The starting design is a nanobody that sits on a strand-and-loop patch of its target, a bacterial inorganic pyrophosphatase, of which the sequence here may be only one domain. Both chains are numbered sequentially as shown, so the nanobody's numbers are not those of a standard antibody scheme.

Target sequence: MTTKAQLDYCQNCRLLIGQRVTVTVTRPLGSVHPKHSDLRYYVNYGHVKGFVGGDGDWQDAYVLGVEQPVQSFTGRVIAVVVRRNDVETKLVVAPEGAHFPKRQIARTVHFQEKYFDHIILTE

Starting binder sequence: QVQLVESGGGLVRTGGSLRLSCAASGSLSDDNLMKWYRQAPGLQREWIATIDTNGNTYYASSVEGRFTGSRENEETVYLYLNNLEPEDTAVYYCEVSQPSEEGSYWGQGTQVTVSS

Predicted complex (target, then binder):
Amino acid sequence: MTTKAQLDYCQNCRLLIGQRVTVTVTRPLGSVHPKHSDLRYYVNYGHVKGFVGGDGDWQDAYVLGVEQPVQSFTGRVIAVVVRRNDVETKLVVAPEGAHFPKRQIARTVHFQEKYFDHIILTE
Amino acid sequence: QVQLVESGGGLVRTGGSLRLSCAASGSLSDDNLMKWYRQAPGLQREWIATIDTNGNTYYASSVEGRFTGSRENEETVYLYLNNLEPEDTAVYYCEVSQPSEEGSYWGQGTQVTVSS
Repeated sequence: MTTKAQLDYCQNCRLLIGQRVTVTVTRPLGSVHPKHSDLRYYVNYGHVKGFVGGDGDWQDAYVLGVEQPVQSFTGRVIAVVVRRNDVETKLVVAPEGAHFPKRQIARTVHFQEKYFDHIILTE
Repeated sequence: QVQLVESGGGLVRTGGSLRLSCAASGSLSDDNLMKWYRQAPGLQREWIATIDTNGNTYYASSVEGRFTGSRENEETVYLYLNNLEPEDTAVYYCEVSQPSEEGSYWGQGTQVTVSS
């Protein structure tokens, strides 16, 4: 069930599409999730300070198009992953000027998003 | 180890105001987030406000414009509850999360009851 808070949060995240943000990487490319040993990160993943998610922590983000583990990355928000019945959404951040079709975004985040009923918004 | 104590709850009439406080003891990370939640009877706990170490504030849409958070210092935050309505009746909780240290700590809660 989508709550009012989840809908408002989803709209706020969509307004970030196109904006330049810096992701602080907490799960570097190749790392294994500390609580789920079968979950390996095939992208750099972290959060964007200064924007809060639906749970009041910093906004989570995937970094696409960076083929090595990094500690941080500055790029453009190109999409939002919206999970049904969750107050959390995830940003998708990519290098300036890089093009990622929605299908490619979906495949790239599938390793984690396959556990959730979700959609990907590019606008 | 961090310990949190909320205070300032009570019984107020519709339209009234309260100030809640949360005092932390122990060592907080430089990137901590001090947060306010509430839980009304029979409902899930709801995030309502976040205050970062620079004093920036962030609010859930349900309370924006009526509630104001502030950070007095590294250890203490306030939540000002204005124009209270009966649906604001809940136990209000303080939580601190420490993104770089992957931990969070919760207070015991303070009851706010709004009468019509």

Every structure here is predicted, and each binding outcome is judged from those predicted interfaces; nothing is measured.

The target's patch mixes charge with one large aromatic. Arg27, Lys35 and Lys49 bring positive charge, Asp55 and Asp57 negative charge, and Trp58 a broad greasy surface, with a glycine-rich loop running from Gly50 to Gly56. The binder meets it with all three CDRs and some framework. In CDR1, Leu33 rests against the target's Asp57 and Trp58, while Lys35 forms a salt bridge with Asp57 and hydrogen-bonds to the backbone of Asp55. In CDR2, Thr50 bonds to the backbone of Gly56, and Asp52 and Tyr58 both touch Trp58. In CDR3, Ser97 hydrogen-bonds to Asp57 and Glu102 pairs with Arg27. Framework residues Tyr37 and Trp47 reach the glycine loop, and Ser61 reaches Asp8.

It is Y58M, in CDR2, that is being evaluated first, and the resulting binder is predicted to be a much looser binder of the target than the baseline, which stays as it is. Tyr58 lies against the target's Gly50, Val52 and Trp58. With Met58 the model settles on no reliable placement, so any new contacts are unknown. Losing the aromatic ring beside Trp58 is a likely reason.

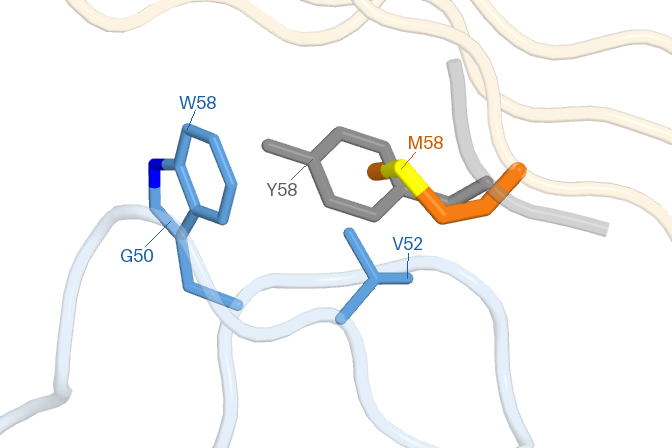
Y58M with the target's Gly50, Val52 and Trp58; the old side chain is gray, the new one orange and the target blue. Throughout, dashed lines are the polar contacts of just the one model drawn; a bond that most other predictions lack is treated as absent in the text.

The next mutant makes two CDR3 replacements, S97R/E102D. Once both are in the sequence, affinity is predicted to be higher, and this mutant becomes the baseline. Ser97 only hydrogen-bonds to the target's Asp57, whereas Arg97 forms a salt bridge with it, a natural match of opposite charges. Asp102 gives up Glu102's salt bridge with Arg27 and instead lies near His33 and Lys35, with a backbone hydrogen bond to Lys35. The backbones of Pro99 and Ser100 now bond to Arg27. The two replacements arrive together, so neither earns the credit alone.

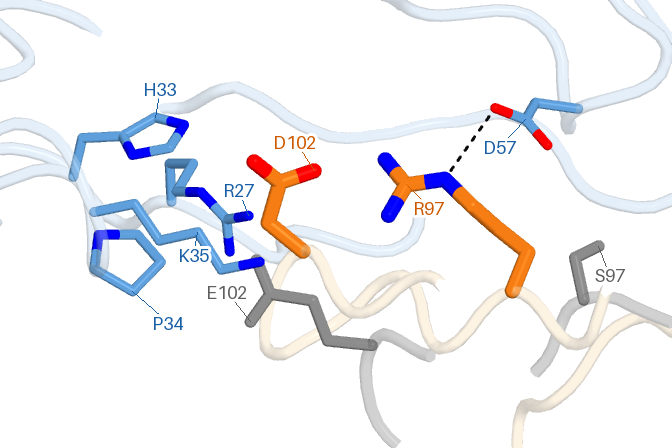
S97R and E102D near the target's Arg27, His33, Pro34, Lys35 and Asp57.

The L33N mutant, changed in CDR1, should by prediction bind the target far less avidly than the baseline, which is kept. Leu33 covers part of the target's Asp57 and Trp58. Asn33 has no dependable modelled position, so its contacts cannot be read. A polar side chain probably suits the surface of Trp58 less well than a greasy one.

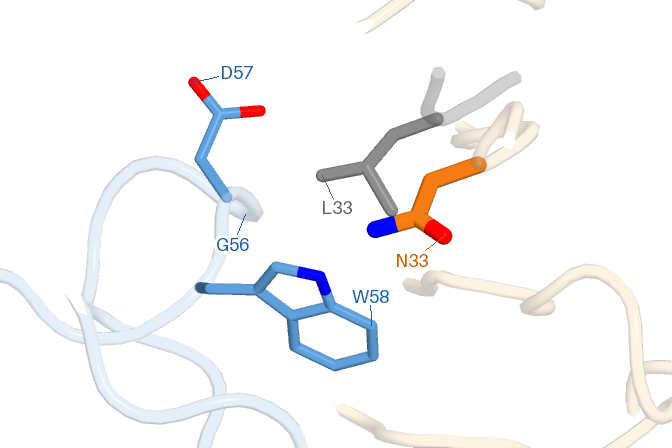
L33N beside the target's Gly56, Asp57 and Trp58.

Four replacements follow at once, L33I/D52E/R97V/G103L. With them applied, binding to the target is presumably much reduced, according to the model, and the baseline does not move. Before the change, Leu33 and Asp52 touch the target's Trp58, Arg97 pairs with Asp57, and Gly103 only grazes Lys35. None of the four new side chains is placed with confidence. R97V removes a positive charge that faces Asp57, which may contribute, but the mutant cannot separate that from the other three replacements.

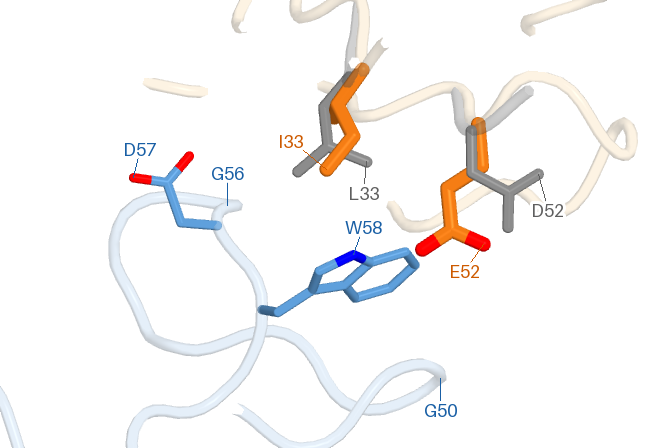
L33I and D52E, laid onto the earlier design's pose, near the target's Gly50, Gly56, Asp57 and Trp58.

Another group spans CDR2 and CDR3: D52N/Y58I/D102N/G103F. Basically, it is predicted to push binding sharply downward, so the baseline carries on unchanged. Asp52 and Tyr58 start out against the target's Trp58, and Asp102 sits by His33 and Lys35. The prediction gives no trustworthy position for any of the replacements. Y58I again takes the aromatic ring away from Trp58, a plausible part of the loss, though the share of each replacement stays unknown.

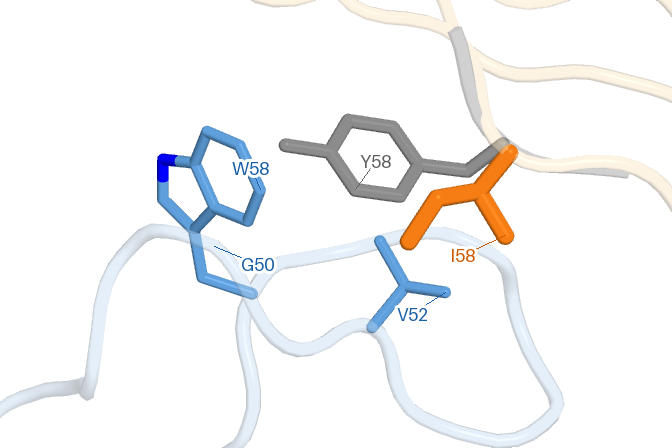
Y58I, laid onto the earlier design's pose, with the target's Gly50, Val52 and Trp58.

Next comes L33I/K35T/T50D/G103R; relative to the baseline, predicted binding deteriorates badly, and the mutant is set aside. Lys35 is the busiest residue in this group, with a salt bridge to the target's Asp57, a hydrogen bond to the backbone of Asp55 and contact with Gly56. Thr50 also bonds to the backbone of Gly56. The new side chains are not reliably located. Thr35 cannot carry the positive charge that Asp57 meets in the baseline, which probably hurts, but the other three changes blur the picture.

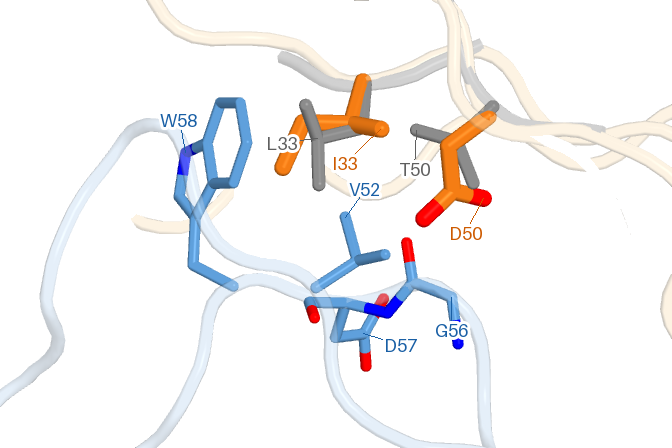
L33I and T50D, laid onto the earlier design's pose, near the target's Val52, Gly56, Asp57 and Trp58.

It is L33T/T50I/P99L/S100F that is being evaluated now, and the resulting binder is expected to be a far looser binder of the target than the baseline, which remains in place. Leu33 touches the target's Asp57 and Trp58, Thr50 bonds to the backbone of Gly56, and Pro99 and Ser100 hold Arg27 through their own backbones. The model is unsure where all four replacements go. Thr50's hydrogen bond is one that Ile50's side chain cannot make, a possible factor among several.

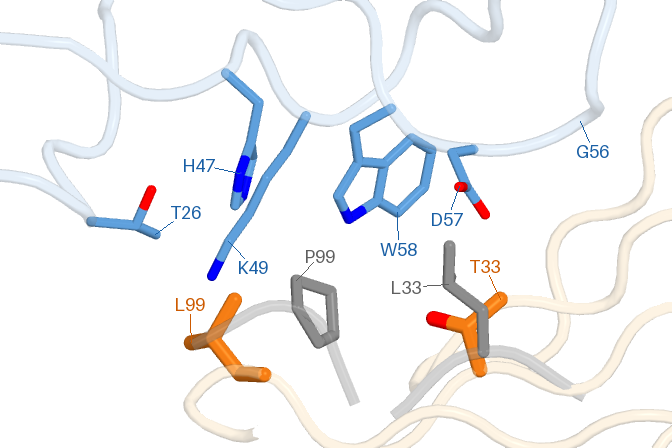
L33T and P99L, laid onto the earlier design's pose, among the target's Thr26, His47, Lys49, Gly56, Asp57 and Trp58.

Once K35L is in the sequence, with nothing else altered, affinity is predicted to be much lower, and Lys35 stays in the baseline. Leu35 still touches the target's Gly56, but the salt bridge with Asp57 and the hydrogen bond to the backbone of Asp55 are gone. Contacts fade elsewhere too: Tyr58 leaves Gly50, and the backbones of Pro99 and Ser100 release Arg27. The simplest reading is that a greasy side chain cannot replace a positive charge facing Asp57.

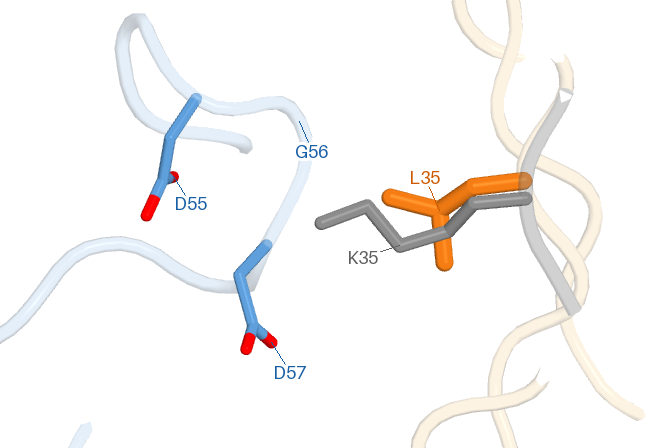
K35L beside the target's Asp55, Gly56 and Asp57.

The S100I mutant should, by prediction, bind the target more avidly than the baseline, and it takes over that role. This CDR3 residue already bonds to the target's Arg27 through its backbone, and Ile100 keeps that bond. What it adds is side-chain contact with Thr26. As the only replacement, it can be given the credit, and the extra greasy contact is the likely reason.

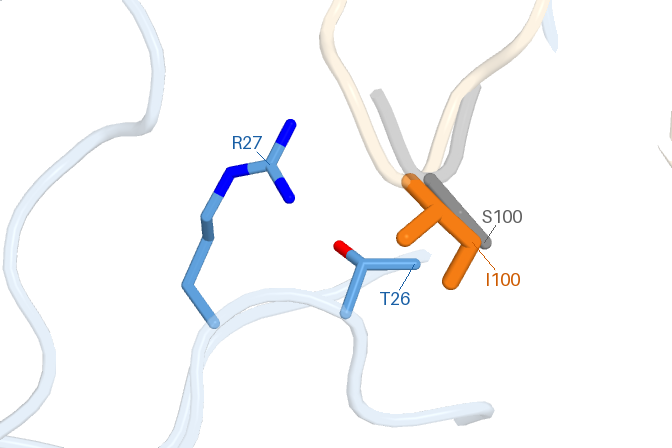
S100I near the target's Thr26 and Arg27.

The next mutant combines L28I/N32Y in CDR1 with Q98D/P99F in CDR3. With these applied, binding to the target is presumably enhanced, again as a prediction, and all four replacements are carried forward. Positions 28, 32 and 98 have no steady target contact before or after. Phe99 keeps Pro99's backbone bond to Arg27 and its contact with His47, and extends onto Asp57 and Trp58. Meanwhile the binder's unchanged Asp31 gains a hydrogen bond to His47 and a salt bridge with Lys49. An aromatic ring beside Trp58 probably helps, but the four changes are not separated.

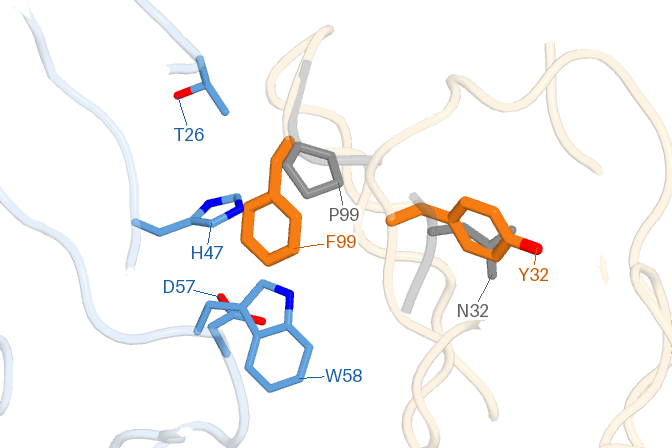
P99F and N32Y with the target's Thr26, His47, Asp57 and Trp58.

D31Q/F99K/I100Q/D102Q changes both of those newly engaged regions. Basically, it is predicted to push binding steeply downward, and the baseline holds. Asp31 pairs with the target's Lys49, Phe99 covers His47, Asp57 and Trp58, Ile100 touches Thr26, and Asp102 hydrogen-bonds to His33. No replacement has a dependable position. The group trades greasy and negatively charged side chains for polar or positive ones, a likely problem as a whole, with no way to rank the four.

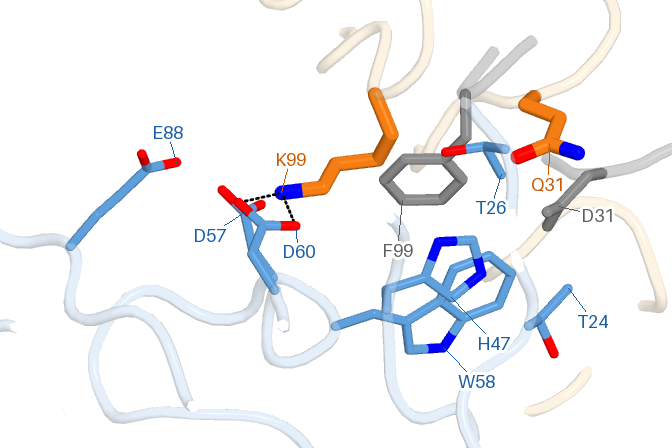
F99K and D31Q among target residues including Thr26, His47, Asp57 and Trp58.

Then R97S/D98Y/F99Y/D102E; relative to the baseline, predicted binding deteriorates greatly, and none of the four is kept. Ser97 retains a hydrogen bond to the target's Asp57 but not the salt bridge. Tyr99 still covers His47, Asp57 and Trp58 and adds a hydrogen bond to Trp58, yet its backbone bond to Arg27 disappears. Glu102 loses His33 and only brushes Lys35. Ile100 gains His47 and Trp47 gains Val52, while Asp31 lets go of His47 and Ile100's backbone lets go of Arg27. The lost charge pairing at Asp57 may matter most, but this is not isolated.

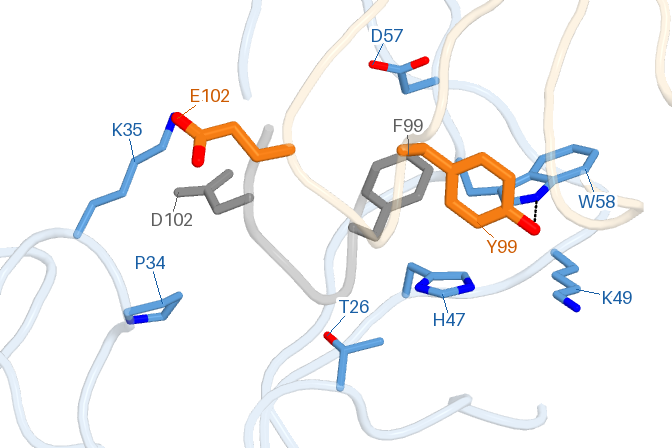
F99Y and D102E near target residues including Lys35, His47, Asp57 and Trp58.

It is G103W, alone in CDR3, that is being evaluated next, and the resulting binder is predicted to be about as tight a binder of the target as the baseline, which therefore stays. Gly103 has only slight contact with the target's Lys35, whereas Trp103 lies against it. In exchange, Asp102 loses its backbone hydrogen bond to Lys35. The gain and the loss may roughly cancel.

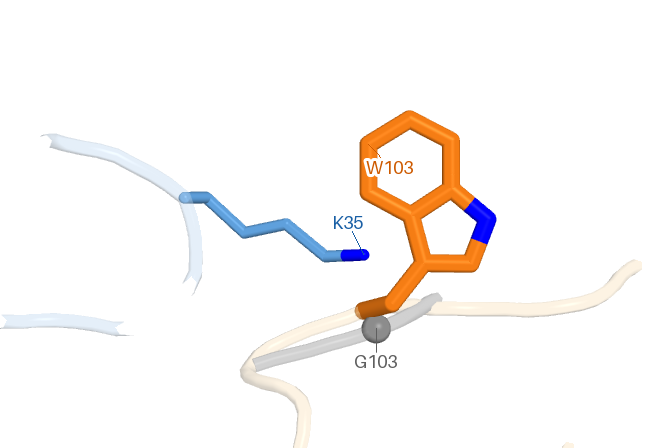
G103W beside the target's Lys35.

Once D31G is in the sequence, affinity is predicted to be far lower, and Asp31 is retained. Asp31 hydrogen-bonds to the target's His47 and forms a salt bridge with Lys49. Gly31 has no side chain to do either, and keeps only a faint contact with Trp58. Losing the negative charge opposite Lys49 is the probable reason.

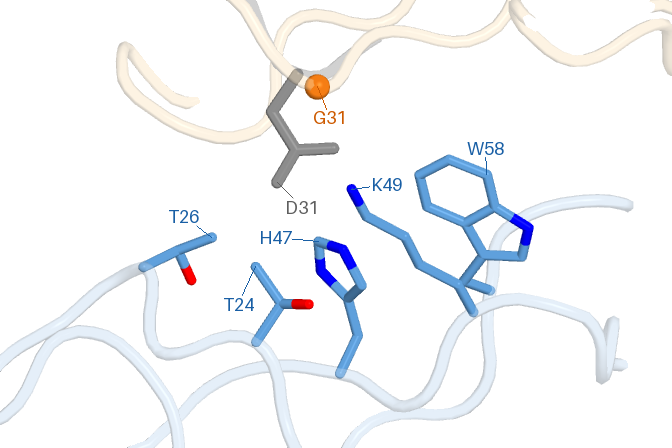
D31G with the target's Thr24, Thr26, His47, Lys49 and Trp58.

The D52T/T53I/I100W/G103E mutant should, by prediction, bind the target far less avidly than the baseline, which is unchanged. The contacts look well preserved: Thr52 still touches the target's Trp58, Trp100 keeps both Thr26 and the backbone bond to Arg27, and position 53 has no steady contact either way. Glu103 even gains a salt bridge with Lys35. The listed contacts do not explain the loss.

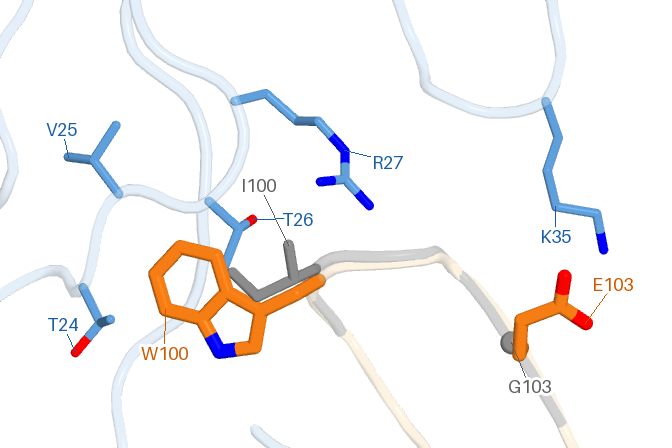
I100W and G103E near the target's Thr24, Val25, Thr26, Arg27 and Lys35.

With D31Y applied, binding to the target is presumably much reduced, on the model's evidence, and Asp31 remains. Tyr31 touches more of the target than Asp31 does, reaching Thr24, Thr26, Lys49 and Trp58, but it gives up the hydrogen bond to His47 and the salt bridge with Lys49. Tyr58 also loses Trp58. Added contact apparently does not make up for the missing negative charge.

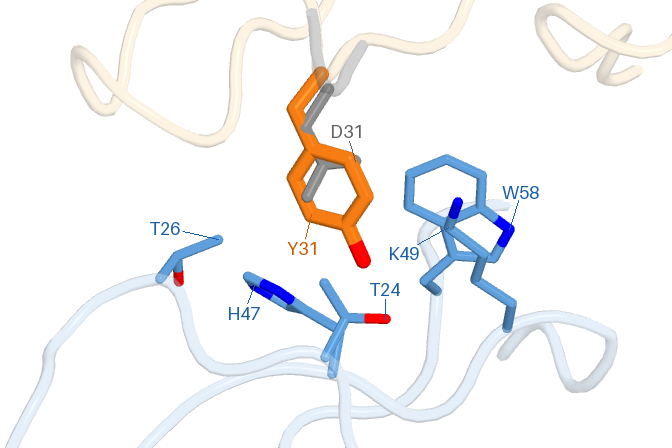
D31Y among the target's Thr24, Thr26, His47, Lys49 and Trp58.

The best design overall is therefore the one carrying L28I/N32Y/S97R/Q98D/P99F/S100I/E102D relative to the start, and it is predicted to bind far better than the starting design.

Final binder sequence: QVQLVESGGGLVRTGGSLRLSCAASGSISDDYLMKWYRQAPGLQREWIATIDTNGNTYYASSVEGRFTGSRENEETVYLYLNNLEPEDTAVYYCEVRDFIEDGSYWGQGTQVTVSS

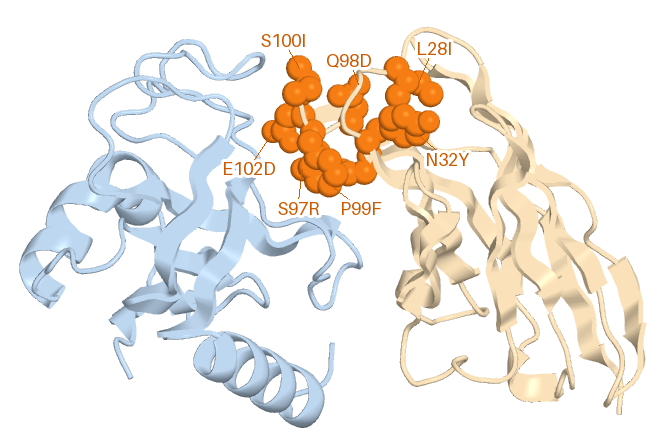
The whole final complex, with the target pale blue, the binder pale orange and the side chains that differ from the start as orange spheres.

What this target wants, as far as the predictions favor anything, is charge matched to charge around a greasy centre. The clearest lessons come from single replacements. Position 35 needs a positive side chain facing the target's Asp57, and Leu does not substitute for Lys. Position 31, in the setting of the final design, needs the negative charge of Asp for Lys49; neither Gly nor Tyr serves. Position 58 favors Tyr over Met against Trp58, and position 33 favors Leu over Asn. Position 100 gains from Ile in place of Ser, next to Thr26.

Other lessons are softer, because the replacements come in groups. Arg97, opposite Asp57, and Asp102, near His33 and Lys35, arrive together in a better mutant, and every group that alters either one fares far worse. Phe99, over His47, Asp57 and Trp58, also arrives in company. Thr50 and Asp52 are changed only within losing groups, so keeping them is prudent rather than proven. Position 103 tolerates Trp without benefit.

The things to avoid are removing a charge that already has a partner, putting a polar side chain at position 33, and stripping the ring from position 58. A longer list of contacts is also a poor guide by itself, since D31Y gains several and is still predicted to bind far worse.